# Side-chain changes at a nanobody interface with a metallo-beta-lactamase domain

The target is a metallo-beta-lactamase domain-containing protein from Anaerocolumna sedimenticola, and the sequence used may be a single domain of it. The site comprises largely hydrophobic strands and the loops that border them.

Target sequence: MEPIWEGDIINLGSYRFEVILLPGHTPGSIALLEREKHFLIGGDSIQTGKIYMFGNGRNFEAFRASMKKLQGMLKDFDTVYASHDALSVPADTVNQLYIGAGRVMEKKVIGKPGELSFDKNVKSYETDGVAFYAY

Starting nanobody: QVQLVESGGGLVQAGGSLRLSCAASGSSIAGGFVGWYRQAPGKQRELVAAIIPIERTIYADSVKGRFTLSRDNAKNTVYLQMNSLKPEDTAVYYCNVLAHGFYWGQGTQVTVSS

The predicted pose of the binder on its target:
Amino acid sequence: MEPIWEGDIINLGSYRFEVILLPGHTPGSIALLEREKHFLIGGDSIQTGKIYMFGNGRNFEAFRASMKKLQGMLKDFDTVYASHDALSVPADTVNQLYIGAGRVMEKKVIGKPGELSFDKNVKSYETDGVAFYAY
Amino acid sequence: QVQLVESGGGLVQAGGSLRLSCAASGSSIAGGFVGWYRQAPGKQRELVAAIIPIERTIYADSVKGRFTLSRDNAKNTVYLQMNSLKPEDTAVYYCNVLAHGFYWGQGTQVTVSS
């Protein structure tokens, strides 16, 4: 297996994807950027649904830094596709995730019961159109 | 801990067919990026087929019309149906999935005899 590095290029027919490292949700989280067609495949990191930020490997500081990195690239994509759903989100979701993660880290968001049957200690933090599950 | 297990490879005569399977665990493959690559000895790994989230299936020119990529979300499994096989299709075939990063299976050998 070949390792994946920042800036690696993956050619898939007429698509040319650049690898962007986005640690935070996991240490190895990535996105794939198609600059010419203006979309990002965001994996599990960019969505408006609840992002799991509890347990091993989750890092809010790294996640926020990764969203800041993507903010510097907003001229290069209009749409983000998630890995789990057919739905796309607008690129502005990156701004909302950056702001929202910051507010959760600064304890400016009141957590609600997470309603996860497998872990009752998890809370749901909803702010700025995005949401996180966290302790 | 996404895990991918490929199966269905083997020896087949030219003109024959094989169906490769890739069973995923630890992440759903529904709606996401999934693909197959292959690597012949002494060559770089190359794209065979992929489904990308914009609901587009992409095939290498060398396999168009002969190979069909499909996905069974209920079984969390992706398939590569390979028809009209040629000796140049001989390679190790790897399943590939984007979840939070790229994950590869261990590969399955396909050998096409003339």
């Amino acid at each position: 297996m070949e390792p994946i590095w920042e800036g690696d290029i993956i050619n898939l027919g007429s698509y040319r994807f650049e690898v962007i490292l986005l640690p935070g949700h996991t240490p190895g989280s990535i996105a794939l950027l198609e600059r010419e067609k203006h979309f990002l495949i965001g994996g599990d990191s960019i969505q408006t649904g609840k992002i799991y930020m509890f347990g091993n490997g989750r890092n809010f500081e790294a996640f926020r830094a990764s969203m800041k990195k993507l903010q510097g690239m907003l001229k290069d994509f209009d749409t983000v596709y998630a890995s789990h759903d057919a739905l796309s989100v607008p690129a502005d979701t990156v701004n909302q995730l950056y702001i929202g993660a910051g507010r959760v880290m600064e304890k400016k968001v009141i957590g609600k019961p997470g309603e996860l049957s497998f872990d009752k200690n998890v809370k749901s933090y909803e702010t700025d159109g995005v949401a996180f599950y966290a302790y | 801990q996404v895990q991918l297990v490929e199966s269905g490879g083997g020896l087949v005569q030219a003109g024959g067919s094989l169906r490769l399977s890739c069973a995923a665990s630890g992440s759903s493959i529904a709606g996401g990026f999934v693909g197959w690559y292959r690597q012949a000895p002494g060559k770089q790994r190359e794209l065979v087929a992929a489904i990308i989230p914009i609901e587009r299936t992409i095939y290498a020119d060398s396999v168009k019309g002969r190979f069909t990529l499909s996905r069974d979300n209920a079984k969390n499994t992706v398939y590569l149906q390979m028809n009209s096989l040629k000796p140049e299709d001989t390679a190790v075939y790897y399943c590939n999935v984007l979840a939070h990063g790229f994950y590869w299976g261990q590969g399955t050998q396909v050998t096409v005899s003339s």

Numbering is sequential along each chain and follows no antibody scheme. All structures and outcomes described here are computed predictions, unverified by measurement.

At the start, the binder's CDR2 residues I52, P53, I54 and I58 together cover target L12, Y15, I41 and Y81, while binder R56 hydrogen bonds to target Y15. Binder F33 (CDR1) and L47 (framework) rest on target L12. In CDR3, L98 meets target I30 and L32, and F102 meets target I4 and I10. Each trial changes the best binder so far, called the incumbent.

## The CDR loops across the site

In trial 1, the variant with A30->S, R56->L and G101->N is compared with the incumbent, and its predicted binding is about equivalent. In CDR3, N101 hydrogen bonds to the backbone of target G28 and leans on target I30, where glycine has no lasting contact. In CDR2, L56 replaces the hydrogen bond to target Y15 with packing, while CDR1 position 30 still only grazes target S83 and H84. Gains and losses may cancel, and the starting design is retained.

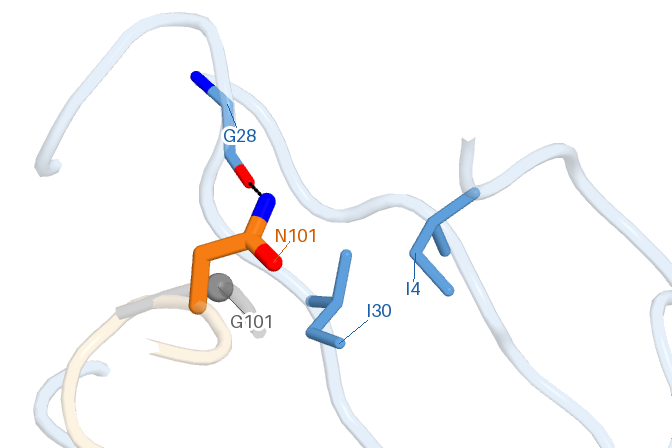
G101->N with target I4, G28 and I30, showing the old side chain in gray, the new one in orange and target residues in blue. Here and below, any dashes link polar atoms that lie close in one sampled model; the text follows the consensus of the predictions, so the two can differ.

Trial 2 evaluates I52->V, I54->K and L98->R, and the predicted effect on binding is unfavorable. The original CDR2 isoleucines together cover target Y15 and Y81, and binder L98 lies against target I30 and L32. The variant cannot be placed reliably, so its contacts are unknown. Burying charged groups on a hydrophobic surface is a plausible cost, but no single change can be blamed, and none is kept.

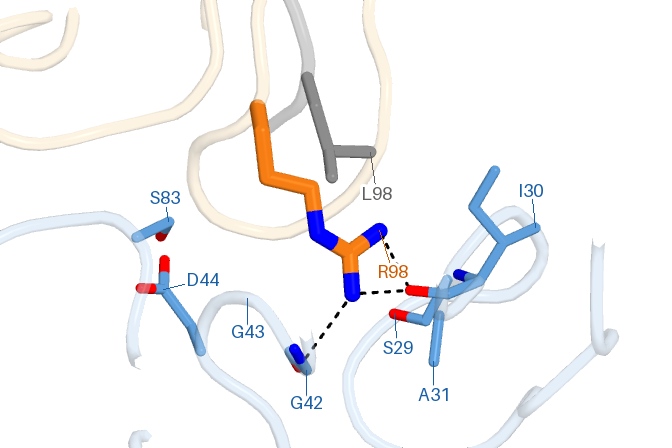
L98->R with target residues including I30, G43, D44 and S83.

The trial 3 variant, G32->R with I52->L, looks in the model like a far better binder than the incumbent. Where G32 of CDR1 only brushes target S83, arginine packs and hydrogen bonds there and forms a salt bridge with target D44. Binder L52, branched farther from the backbone than isoleucine, keeps target Y15 and also reaches F17.

The pose shifts, bringing binder A99 into a backbone hydrogen bond with target D44 and taking binder F33 off target L12. Charge pairing and fuller aromatic coverage may both contribute. The two changes are carried forward.

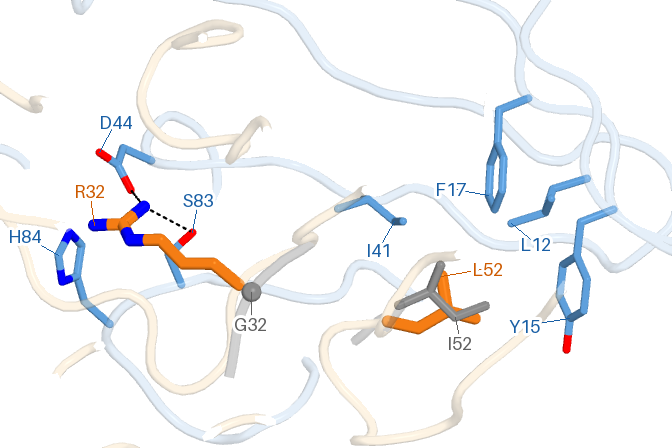
G32->R and I52->L with target residues including Y15, F17, D44 and S83.

## CDR3 between the loops and strands

In trial 4, H100->S is set against the new incumbent, and its binding is predicted to be better. Histidine lies against target T26 and D44. Serine keeps the packing on target T26 and the backbone pairing with target I30, and adds a hydrogen bond to target T26 and a backbone hydrogen bond to target D44. A small polar residue probably fits these loops more easily, although binder R32 loses its packing on target S83. S100 is kept.

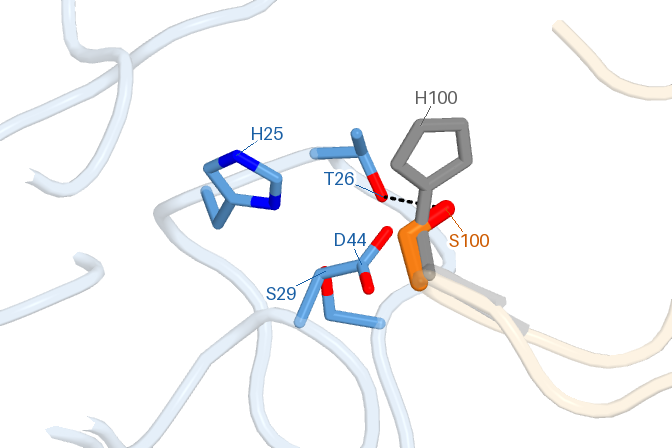
H100->S among target H25, T26, S29 and D44.

Trial 5 tests L98->F, and the computed effect is unfavorable. The ring retains leucine's contacts with target I30, L32 and I41 and adds G43. However, binder F33 leaves target L32 and I41 for L12, and binder S100 loses its backbone hydrogen bond to target D44. The extra bulk appears to displace neighboring residues, so L98 stays.

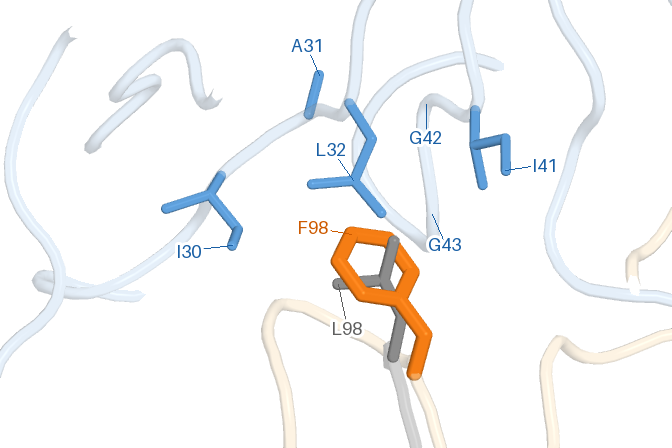
L98->F beside target residues including I30, L32, I41 and G43.

## CDR1 and CDR2

The trial 6 variant, with R32->F, R56->I and Y59->I, is modelled as a far worse binder than the incumbent. Binder F32 rests on target S83 and H84 but cannot reproduce arginine's hydrogen bonds to them or its salt bridge with target D44. Binder I56 gives up the hydrogen bond and most of the contact with target Y15, while position 59 remains peripheral. Losing the charge pair is a likely cause, though it is not isolated. The changes are discarded.

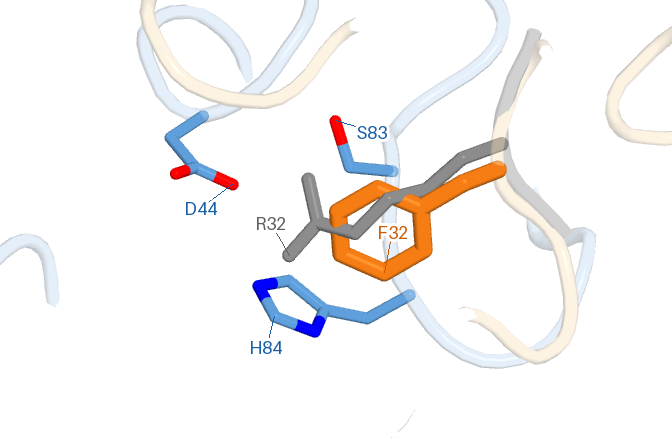
R32->F facing target D44, S83 and H84.

In trial 7, Y59->H is compared with the incumbent, and predicted binding is about the same. This CDR2 tyrosine only skims target L12 and G13, and histidine skims L12 alone, which probably explains the tolerance. Elsewhere, binder R32 trades its hydrogen bond to target H84 for packing on target S83. Y59 is retained.

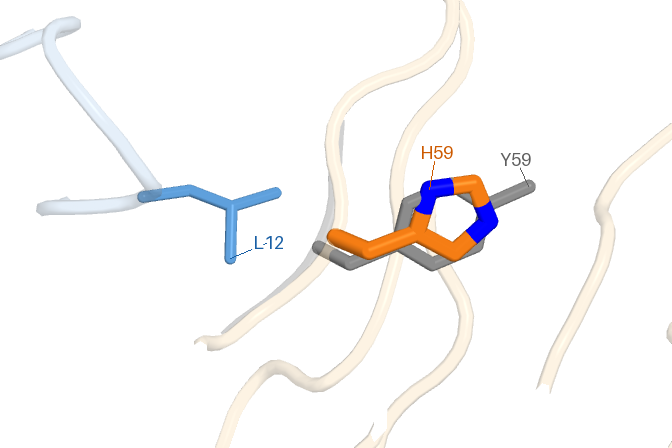
Y59->H near target L12.

Trial 8 evaluates G31->K, F33->N and I54->L, and the prediction is strongly unfavorable. In the incumbent, G31 grazes target A82, F33 covers target L32 and I41, and I54 meets target Y81. No dependable pose emerges for the variant, so contacts cannot explain the result. A small polar amide would be a poor substitute for the ring at binder position 33, but the other changes may also matter. None is adopted.

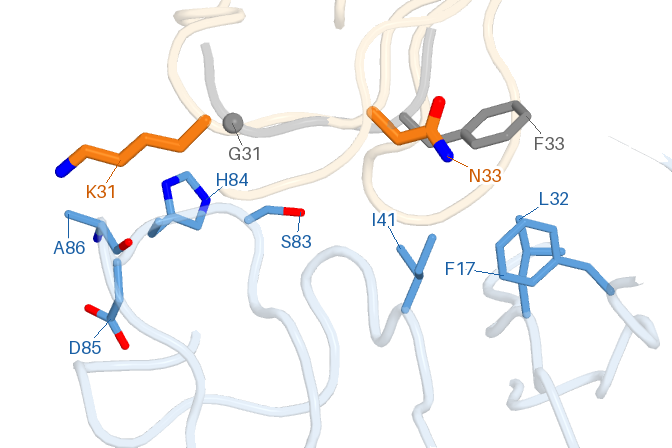
F33->N and G31->K with target residues including F17, L32, I41 and S83.

## CDR3 positions 102 and 100

The F102->L variant of trial 9 is expected to be a worse binder than the incumbent. Phenylalanine spans the target strand residues I4, I10, I30 and L32, whereas leucine reaches only I4 and I30. Binder L98 gains target G43, and binder R32 again exchanges its bond to target H84 for packing on S83. Hydrophobicity alone seems insufficient here, and a broad aromatic ring may fit better. The change is dropped.

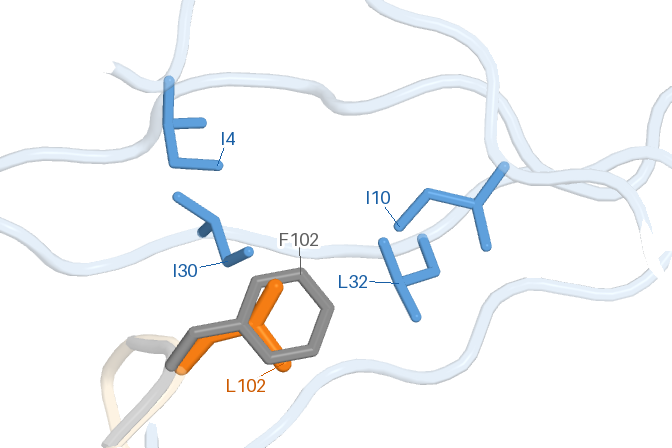
F102->L over target I4, I10, I30 and L32.

In trial 10, S100->M is weighed against the incumbent, and its computed binding is far worse. Methionine lies against target H25, T26 and D44, with backbone hydrogen bonds to target S29 and D44. It loses serine's hydrogen bond to target T26 and the backbone pairing with target I30. New framework contacts with target E2 and I10 do not compensate. A long nonpolar chain appears ill suited to these polar loops, and S100 stays.

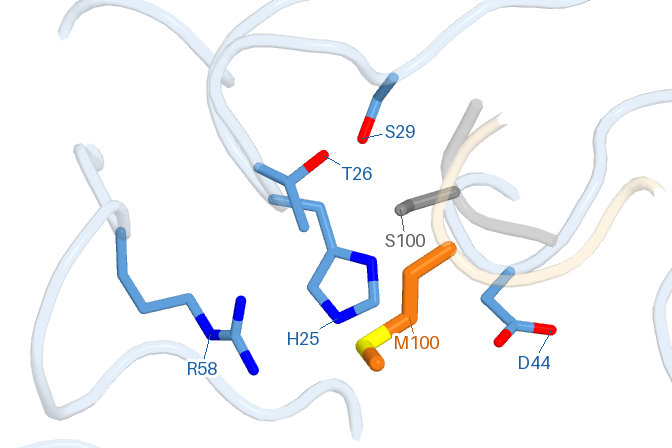
S100->M among target residues including H25, T26, S29 and D44.

## The strand surface

Trial 11 assesses L52->H with I58->V, and the predicted effect is strongly unfavorable. Binder H52 still meets target Y15 and hydrogen bonds to it, but no longer reaches target F17. The smaller V58 retains target L12 and Y15. The new hydrogen bond may not repay the cost of burying a polar ring, although reduced bulk at position 58 could contribute. Neither change is kept.

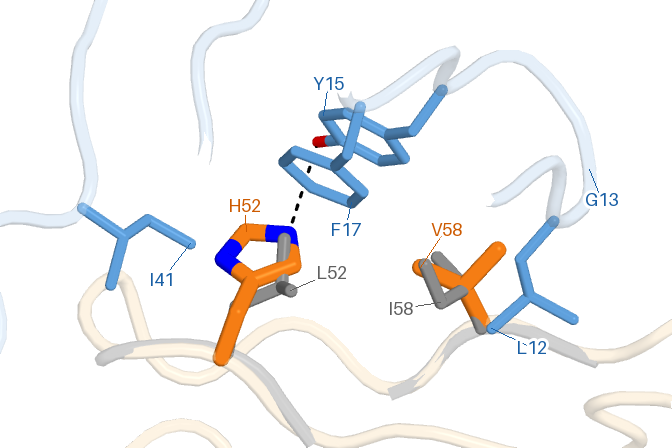
L52->H and I58->V with target residues including L12, Y15 and F17.

The trial 12 variant, F33->Y with L52->F, looks in the model like a worse binder than the incumbent. Both positions keep their partners: target L32 and I41 for position 33, and target Y15 and F17 for position 52. Binder R32 loses its bond to target H84, but that also occurs in the neutral trial 7, so the contacts offer little explanation. Crowding or a buried hydroxyl is possible. The incumbent stands.

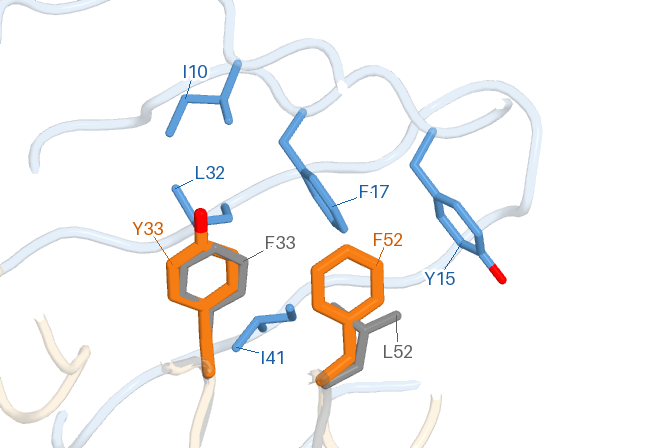
F33->Y and L52->F with target I10, Y15, F17, L32 and I41.

In trial 13, the variant with R56->S, I58->H and F102->Y is compared with the incumbent, and its binding is predicted to be better. Binder S56 loses arginine's hydrogen bond and nearly all contact with target Y15, while H58 keeps target L12 and Y15. Binder Y102 holds target I4 and I30 but releases I10 and L32.

In the framework, L47 now reaches target I10, and R45 hydrogen bonds to the backbone of target E2. Binder L98 gains target G43, while S100 loses packing on target T26 and backbone pairing with target I30. The benefit may lie in this overall rearrangement and cannot be assigned to one change. All three are carried forward.

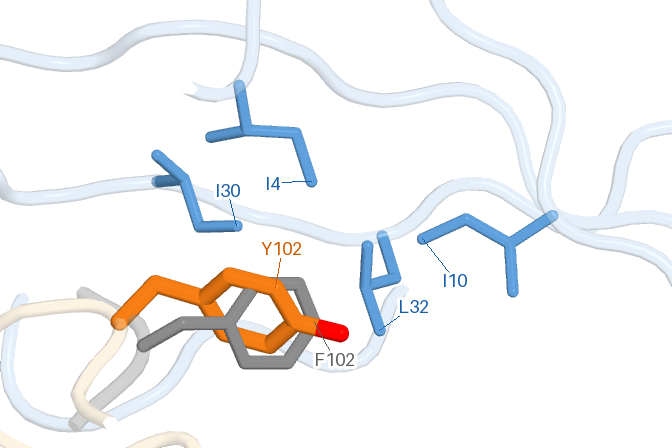
F102->Y over target I4, I10, I30 and L32.

## CDR3 and CDR1

Trial 14 evaluates G101->D, and the predicted effect is neutral. Glycine only brushes target T26, G28 and S29, whereas aspartate hydrogen bonds to T26 and rests on G28. The neighboring binder S100 rearranges its hydrogen bonds and regains backbone pairing with target I30. The cost of removing water from a carboxylate may offset the gains, and G101 is retained.

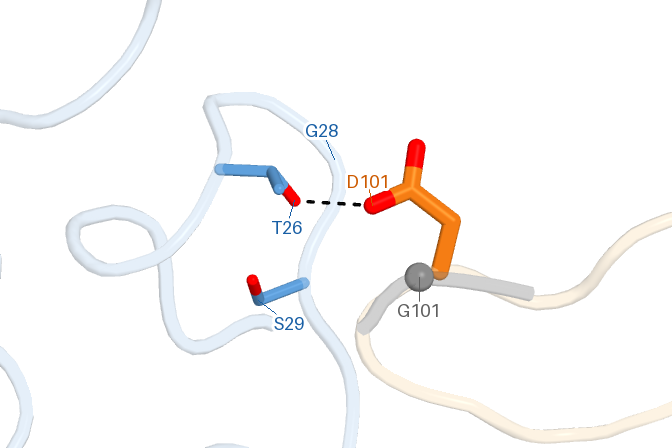
G101->D beside target T26, G28 and S29.

The trial 15 variant, A30->E with Y102->F, is modelled as a worse binder than the incumbent. In CDR1, E30 loses alanine's faint contact with target H84. Binder F102 recovers target I10 and L32, while S100 exchanges backbone hydrogen bonds to target T26 and S29 for its earlier contacts with target T26 and I30. Wider packing thus does not ensure a better prediction. Tyrosine may be preferred, but the glutamate could equally be responsible, and both changes are dropped.

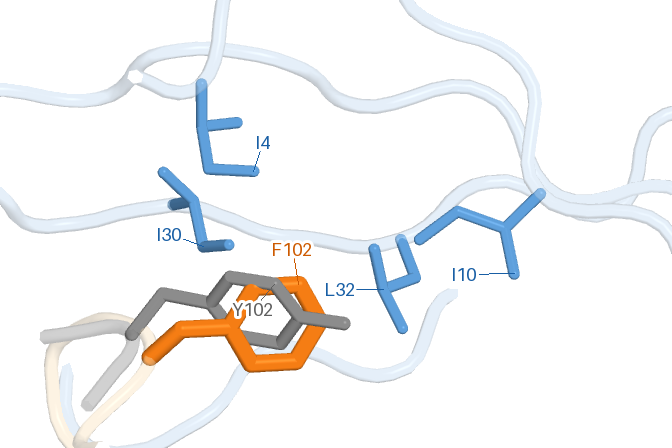
Y102->F over target I4, I10, I30 and L32.

In trial 16, F33->P is set against the incumbent, and its predicted binding is far worse. Phenylalanine bridges target F17, L32 and I41, of which proline reaches only L32. The pose shifts, and although CDR2 gains some packing, binder R45 loses its bond to target E2 and binder L47 leaves target I10 and L12. Loss of the large hydrophobic ring is a likely cause, perhaps compounded by proline's backbone constraint. F33 stays.

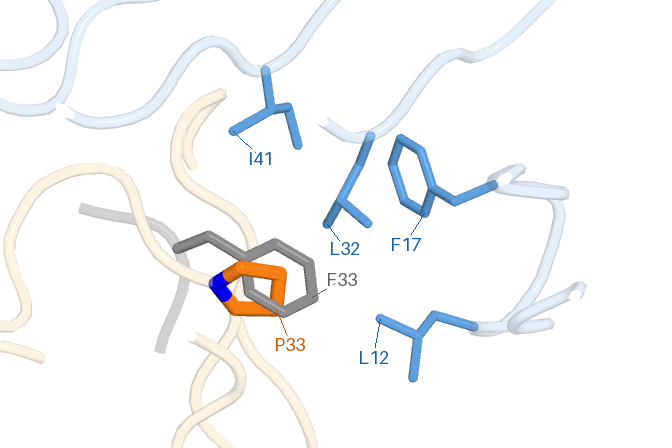
F33->P with target L12, F17, L32 and I41.

Trial 17 tests S28->Y, and the computed effect is neutral. Neither residue makes a persistent target contact from this CDR1 position, so the added ring probably remains in solvent. The incumbent is unchanged.

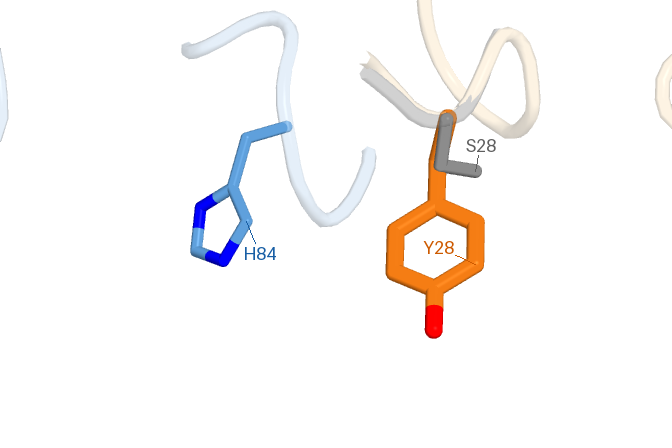
S28->Y shown with target H84.

## The interface as a whole

The best design overall is the trial 13 variant, which carries G32->R, I52->L, R56->S, I58->H, H100->S and F102->Y. It is predicted to bind far better than the start, and its interface is modelled with confidence.

Final nanobody: QVQLVESGGGLVQAGGSLRLSCAASGSSIAGRFVGWYRQAPGKQRELVAAILPIESTHYADSVKGRFTLSRDNAKNTVYLQMNSLKPEDTAVYYCNVLASGYYWGQGTQVTVSS

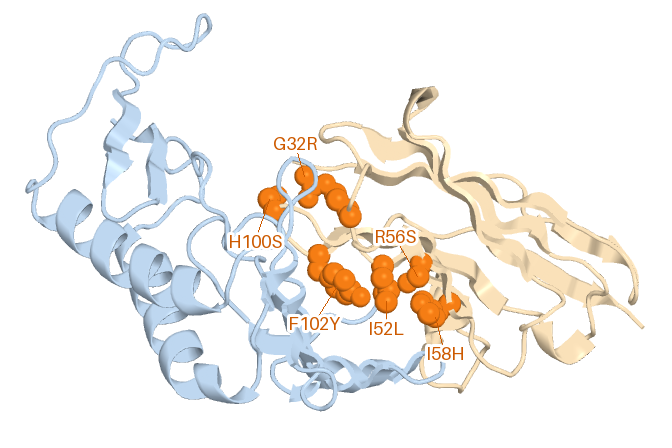
The final complex, with the target in pale blue, the binder in pale orange and side chains that differ from the start as orange spheres.

The predictions favor closely fitted hydrophobic side chains over the target's strands. Binder F33 covers target F17, L32 and I41, binder L52 spans target Y15 and F17, and binder L98 sits among target I30, L32 and I41. An aromatic residue at binder position 102, possibly best as tyrosine, suits target I4 and I30. Around this center, binder P53 and I54 meet target Y81, and H58 meets target L12 and Y15. Framework R45, L47, Y94 and W104 engage the target's N-terminal segment, with R45 forming a salt bridge to target D8.

At the target's loops, the predictions favor polar partners: arginine at binder position 32 to pair with target D44, and a small hydrogen-bonding residue at 100. Binder positions 28, 59 and 101 tolerate the single changes tried but gain nothing from them. The clearest things to avoid are proline at 33, a bulky ring at 98, a long nonpolar chain at 100 and loss of the ring at 102. Combined changes also argue, less directly, against removing the charge at 32 or placing polar or charged groups at 33, 52 and 98.